A leucine closes the sequence of this HicA protein, from an uncultured Gammaproteobacteria bacterium, and shares the binding site with the methionine that opens it. The binder is a nanobody, numbered sequentially rather than by an antibody scheme. Every structure and binding effect here is computed, not measured.

Target: MNNKQRKILKKIMTTPALASVEFDEVVKCMVAMGCDFKQGEGSRVAFIIGSEVLVIHKPHPNKELKRYAVKQLQLFIKQTEDFL

Starting nanobody: QVQLQESGGGLVQAGGSLRLSCAASGNIYSGVSMGWYRQAPGKERELVASIYITDGTKYADSVKGRFTISRDNAKNTVYLQMNSLKPEDTAVYYCAAPDNSSRRRSISNPESAGYWGQGTQVTVSS

The two are predicted to dock like this:
């Protein structure tokens, strides 16, 4: 994980959740932290760490995740930090 | 390959302080999770403190309020500031880092930590 990705991680973890978090940057950041990423049906995507799974919808047409999806991501990262 | 080198151990009187360093080199990512373990004679290795990729920290109950883990990502170095040392803190202190090739390991489990340093002795006299 490089310095750019660390900045994205800090942005993801900002409370309250930001509206400016871009999906493509999240994917790169999560994969750099050792998370598996899988494309599901339709707009569904999954982040997988060990036995823990987060399913969210890829934003479209916007680049940014909705605040509630960012909040789900924050919880997932906190729940799985021992594996990162 | 990842190499971890601990330093800063030594002999200190009870109530004293030491600062341990763990320098990481080789094929390791900046800001990965790292942990400090200790092993006293005749005892199993135990997790003392951990710092996560989120900069979150955790501590063993026996050291809370006395020890502080921190890091300098530019130097790939993790620190353990140990204050108010007790004779019970006497141990060899090891740093550990995850092996990025295994996605099912936990830094909190010594059986699944990927890389270890050689250790630094801390001796606290009464």

Initially, the binder's I53 rests against a hydrophobic patch formed by target M1, L9, M33 and L84, while its Y52, T54, I107 and S108 meet the acidic helix residues E81 and D82. Each step changes the parent, meaning the best design so far. Changed residues always belong to the binder.

## Step 1: S33F, I53T, S106N

With S33F, I53T and S106N, computed binding goes down sharply. In the parent, S33 hydrogen-bonds to the backbone of target L84, I53 covers the hydrophobic patch, and S106 lies against target F83. Phenylalanine lacks serine's hydroxyl and threonine is more polar than isoleucine, but the variant cannot be placed reliably, so the cause stays open.

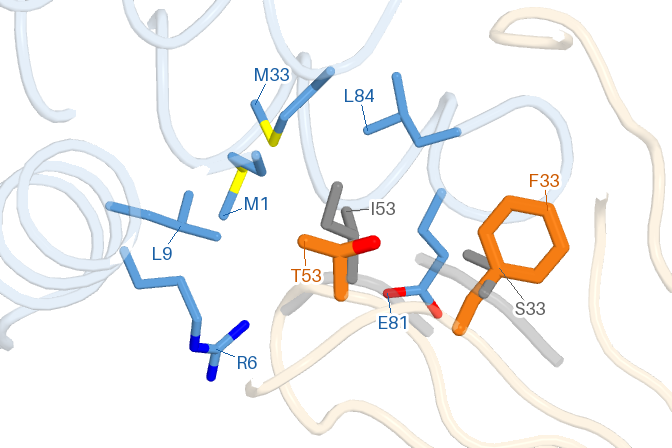
I53T and S33F near target M1, L9, M33 and L84, with old side chains gray, new ones orange and target residues blue. These views use one predicted model apiece and draw its polar contacts as dashes; the description keeps to bonds found in a majority of the models.

## Step 2: I53V, R104I

I53V and R104I leave computed binding about level. The shorter valine no longer reaches target M1 but keeps L9, M33, L84 and a backbone hydrogen bond to R6. Position 104, in CDR3, merely trades a glancing contact with target G50 for one with F83.

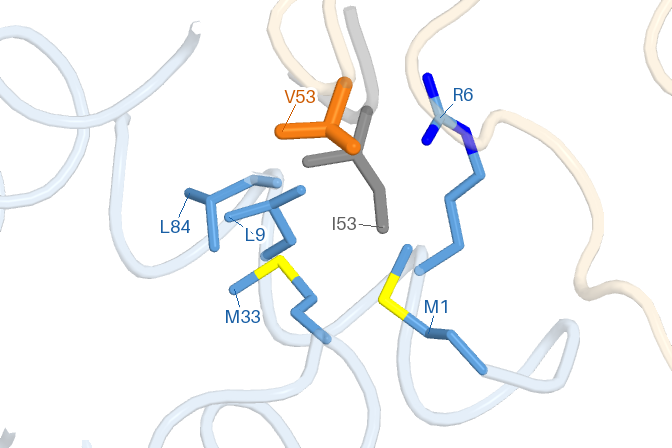
I53V beside target M1, R6, L9, M33 and L84.

## Step 3: Y52R, T54V, R103W

Computed binding goes far down with Y52R, T54V and R103W. All three replace polar partners of the target: Y52 hydrogen-bonds to D82, T54 to E81, and R103 to the G34 backbone while forming a salt bridge with D36. No dependable complex emerges to show which loss matters.

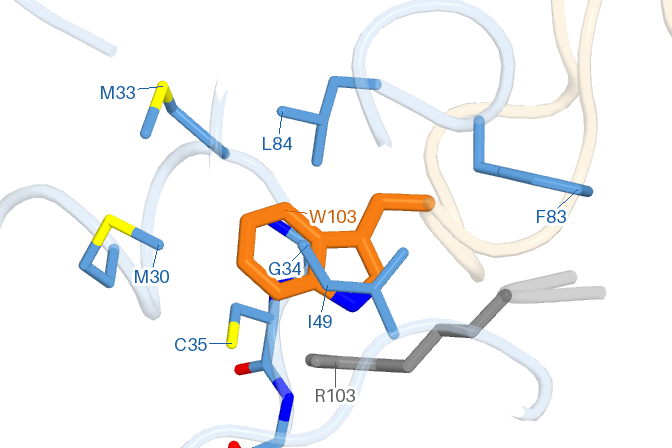
R103W, laid onto the parent's pose, near target G34, D36 and F83.

## Step 4: R104E

R104E makes no real difference to computed binding. The arginine only grazes target G50 and the glutamate has no lasting partner, which probably explains why reversing the charge is tolerated. Neighboring R105 gains a hydrogen bond to the backbone of target F83, without evident benefit.

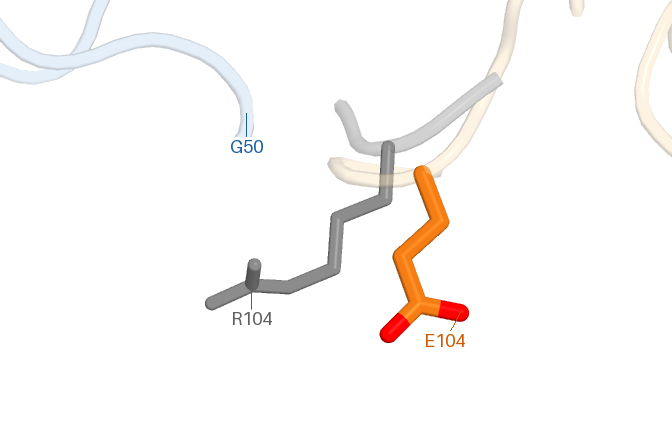
R104E near target G50.

## Step 5: S102V

After S102V, computed binding holds steady. Neither side chain engages the target consistently at this CDR3 position, so the added hydrophobic surface seems to have nothing to cover.

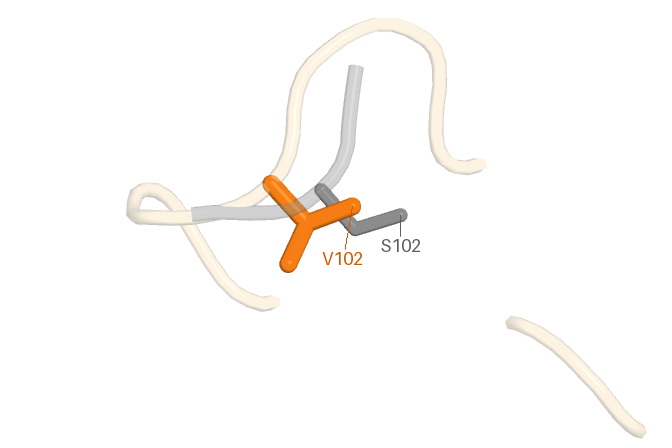
S102V, with the old binder laid onto the new pose and no target residue close enough to draw.

## Step 6: I53V, S112L

Pairing I53V with S112L sends computed binding up, and this becomes the parent. V53 holds target L9, M33 and L84 but gives up M1 and the bond to R6. Position 112 has no stable target contact before or after. Elsewhere, R105 gains hydrogen bonds to the backbones of target G34 and F83, and I107 settles against D82, although Y52 loses its bond to D82.

Since I53V brought no gain in step 2, L112 may help indirectly by shaping CDR3, but neither change is tested alone.

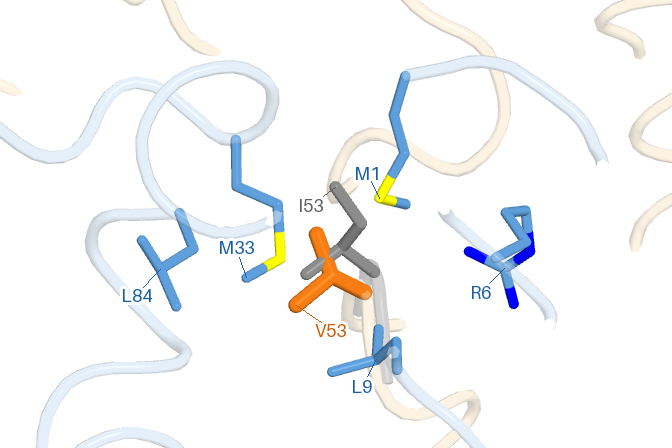
I53V against target L9, M33 and L84, with M1 and R6 also drawn.

## Step 7: G31Y, Y52D, S108G

G31Y, Y52D and S108G take computed binding steeply down. The parent's G31 only brushes target R6, but Y52 lies across E81 and D82, and S108 hydrogen-bonds to D82. An aspartate facing two acids could be repelled, and glycine removes a hydroxyl. These remain inferences, because the variant finds no trustworthy placement.

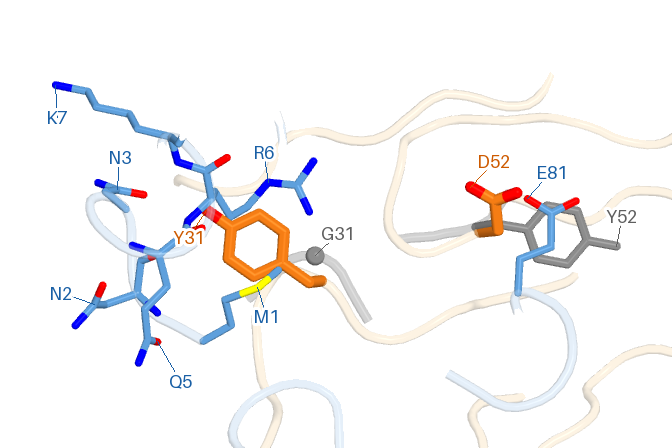
Y52D and G31Y, laid onto the parent's pose, near target R6 and E81.

## Step 8: Y52R, N100V, I107N

Under Y52R, N100V and I107N, computed binding goes down heavily. The parent's N100 lightly touches target M33 and L84, while Y52 and I107 both lean on D82. Arginine might seem a natural partner for that acid, yet both variants carrying Y52R lack a credible pose. The flat ring may matter more than charge, though companion changes cloud the comparison.

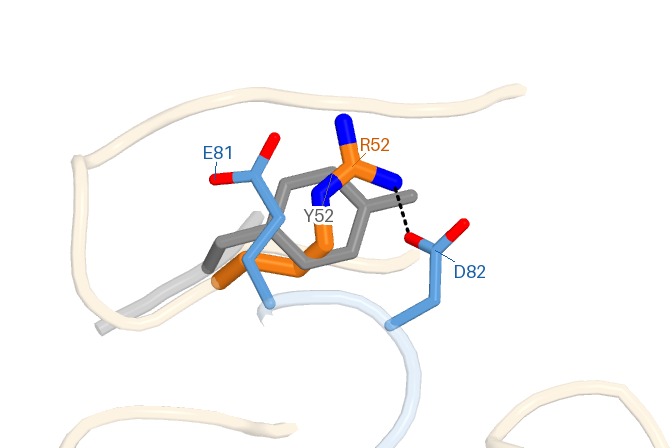
Y52R beside target E81 and D82.

## Step 9: G31F

Computed binding is essentially unmoved by G31F. This CDR1 position goes from skimming target R6 to bonding with it through the binder's backbone, and V32 gains contact with target M1 and L84. In exchange, S33 loses its backbone bond to L84 and D55 its salt bridge to R6. Gains and losses may cancel.

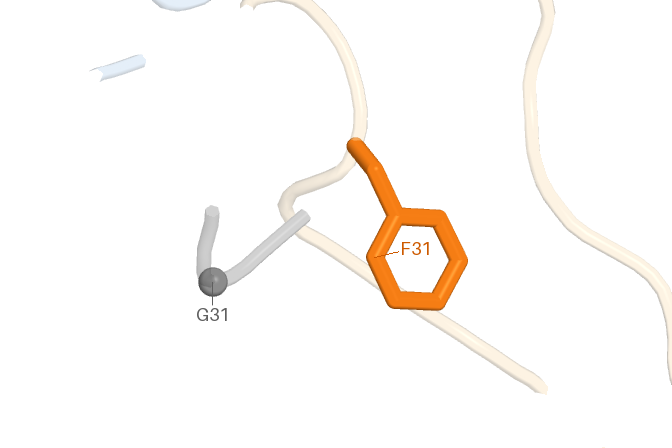
G31F, with the old binder laid onto the new pose and no target residue near enough to draw.

## Step 10: T54L

With T54L, computed binding goes down. Threonine barely reaches target L9, M13, I77 and E81, whereas leucine presses against the first three. That looks like good hydrophobic matching, but neighboring V53 loses L9. The larger side chain may disturb how CDR2 sits, so added contact at one position need not improve the whole.

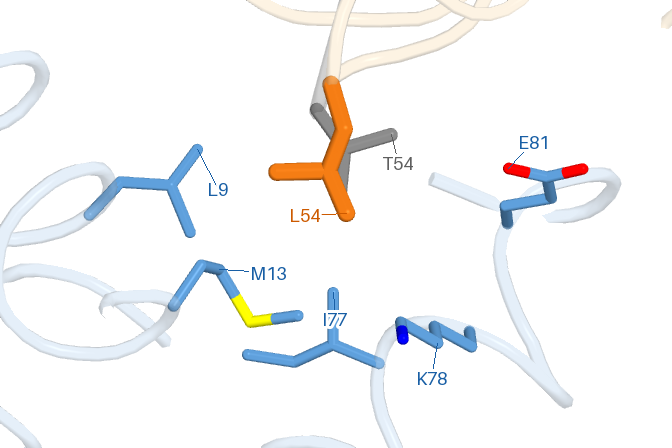
T54L among target L9, M13, I77 and E81.

## Step 11: P98I

P98I moves computed binding up and is carried forward. Proline hardly meets target L84, while isoleucine nestles against it, and N100 gains a hydrogen bond to the backbone of target A32. This single change probably helps by covering the leucine better, though removing proline may also let CDR3 settle differently.

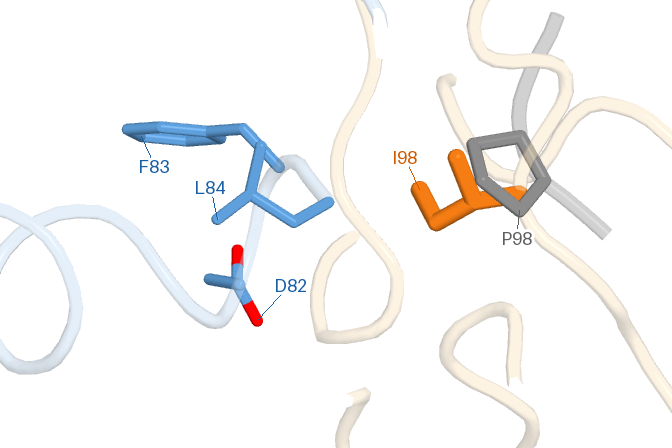
P98I beside target D82, F83 and L84.

## Step 12: Y29I, V53Y, R105I

Y29I, V53Y and R105I together drive computed binding far down. In the parent, Y29 contacts target M1 and M33, V53 sits in the hydrophobic patch, and R105 bonds to the G34 and F83 backbones. Tyrosine may crowd the patch, and isoleucine's side chain cannot donate hydrogen bonds, but the predicted pose is too uncertain to tell.

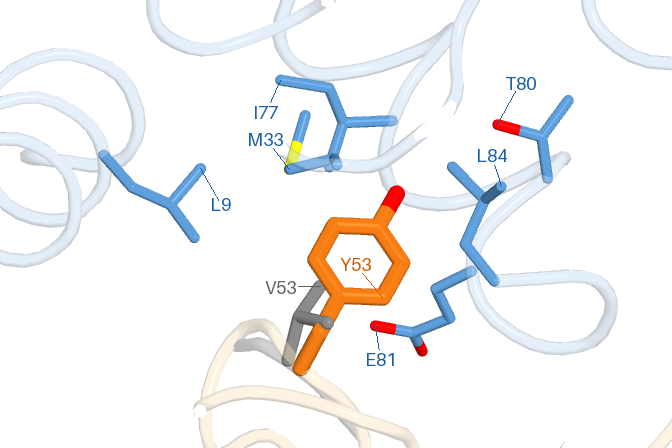
V53Y among target L9, M33, I77 and L84.

## Step 13: V32I, S106V, S108D

Computed binding goes down a long way with V32I, S106V and S108D. Position 32 loses its faint contact with target L84. V106 still meets F83 but lacks serine's hydrogen bond to D82, and D108 replaces bonds to D82 with a like charge beside it. The binder's S33, N100 and R105 also each lose a bond to the target backbone. Repulsion is a plausible cause, though not isolated.

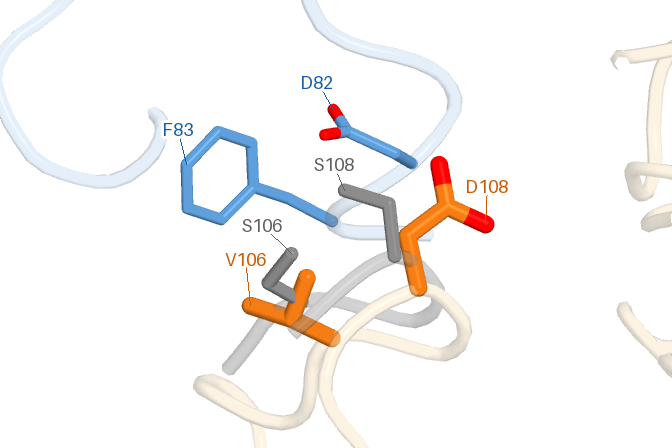
S106V and S108D beside target D82 and F83.

## Step 14: K58Y

K58Y keeps computed binding about where it was. The lysine, in CDR2, forms a salt bridge with target E81, and tyrosine offers no steady replacement. The bridge appears dispensable, as charge pairs exposed to water often are.

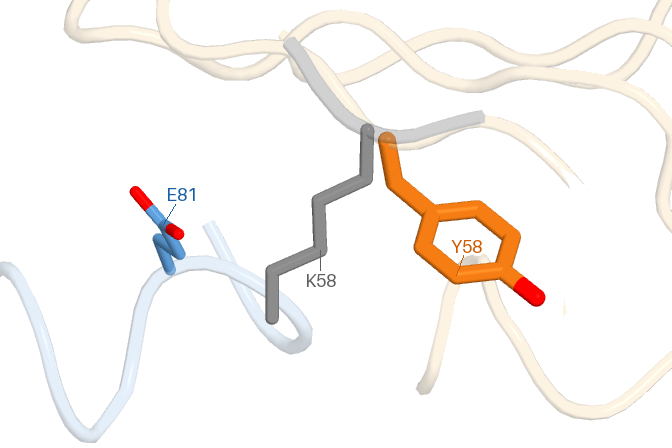
K58Y near target E81.

## Step 15: Y29V, K58Q, S106G

Y29V, K58Q and S106G produce no clear shift in computed binding. Position 29 lets go of target M1 and M33, position 58 loses E81, and position 106 gives up its bond to D82 and most contact with F83. A new backbone bond from I107 to D82 may compensate, but none of the three old side chains looks essential.

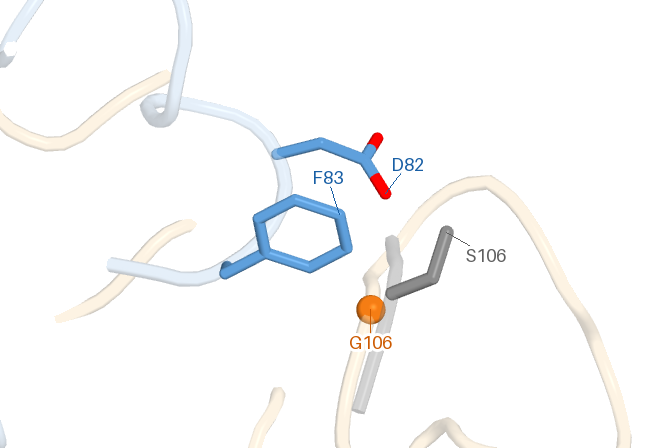
S106G near target D82 and F83.

## Step 16: Y29V, T54M, I107Y

Combining Y29V, T54M and I107Y brings computed binding sharply down, with no reliable placement. The parent's Y29 meets target M1 and M33, T54 meets M13, and I107 holds D82. Because Y29V was tolerated in step 15, suspicion falls on the extra bulk at 54 or 107.

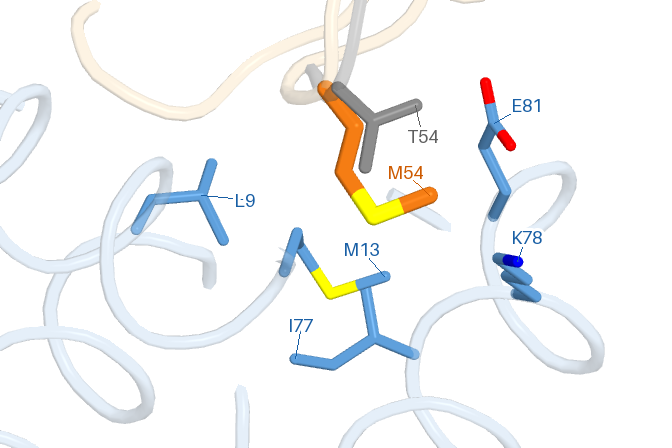
T54M among target L9, M13, I77 and E81.

## Step 17: G31S, G56S, N100R

With G31S, G56S and N100R, computed binding goes up, giving a new parent. S31 skims target R6 as glycine did. S56 adds a hydrogen bond to E81 where there was no steady contact, and R100 stays against M33 while losing asparagine's bond to A32. The binder's Y52 regains its bond to D82, whereas Y29 loses M1 and S108 loses its backbone bond to D82. Better pairing with the two acids could explain the gain, but the changes share the credit.

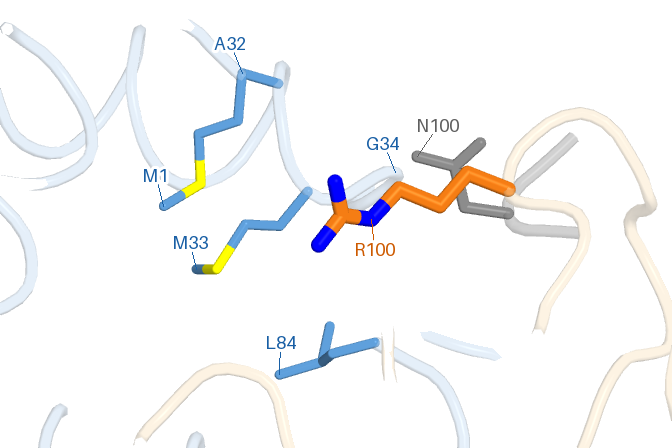
N100R near target A32, M33 and G34.

## Step 18: I107G

I107G alone sends computed binding far down. Isoleucine rests on target D82 and bonds to it backbone to backbone, while glycine makes no lasting contact. The pose shifts: S56 and K58 lose target E81, and R105 loses its bond to G34. New contacts from R103 to F83 and R104 to D36 do not compensate. Glycine could in principle make the same backbone bond, so the side chain probably holds the loop in position.

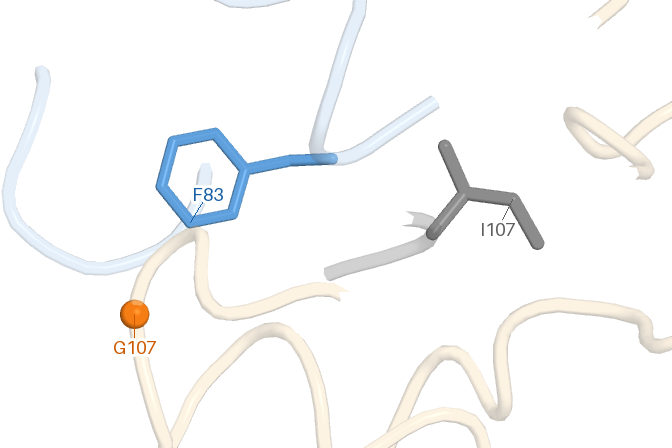
I107G near target F83, with the old binder laid onto the new pose.

## What the target wants

The best design comes from step 17 and carries G31S, I53V, G56S, P98I, N100R and S112L. Its computed binding is far above the start's, and its interface is predicted with moderate confidence.

Final nanobody: QVQLQESGGGLVQAGGSLRLSCAASGNIYSSVSMGWYRQAPGKERELVASIYVTDSTKYADSVKGRFTISRDNAKNTVYLQMNSLKPEDTAVYYCAAIDRSSRRRSISNPELAGYWGQGTQVTVSS

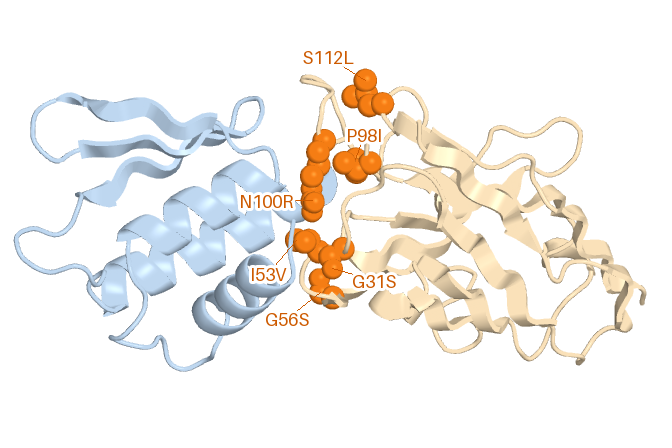
The final complex, with the target pale blue, the binder pale orange and side chains that differ from the start as orange spheres.

The predictions favor a binder that wraps the target's last four residues. I107 has the clearest support, as a branched hydrophobic side chain whose backbone pairs with D82. Around target E81 and D82, the favored designs keep an aromatic ring at 52 and small hydroxyl side chains at 56 and 108. S33 and R105 supply hydrogen bonds to the target backbone, though these positions are only tested in combinations.

For the patch of target M1, L9, M33 and L84, the predictions favor valine or isoleucine at 53, with isoleucine preferred to proline at 98 and a small threonine at 54. Positions 29, 31, 58, 102 and 104 appear more forgiving. They argue against glycine at 107 and leucine at 54 and, less directly, against a large ring at 53 or acidic side chains facing E81 and D82.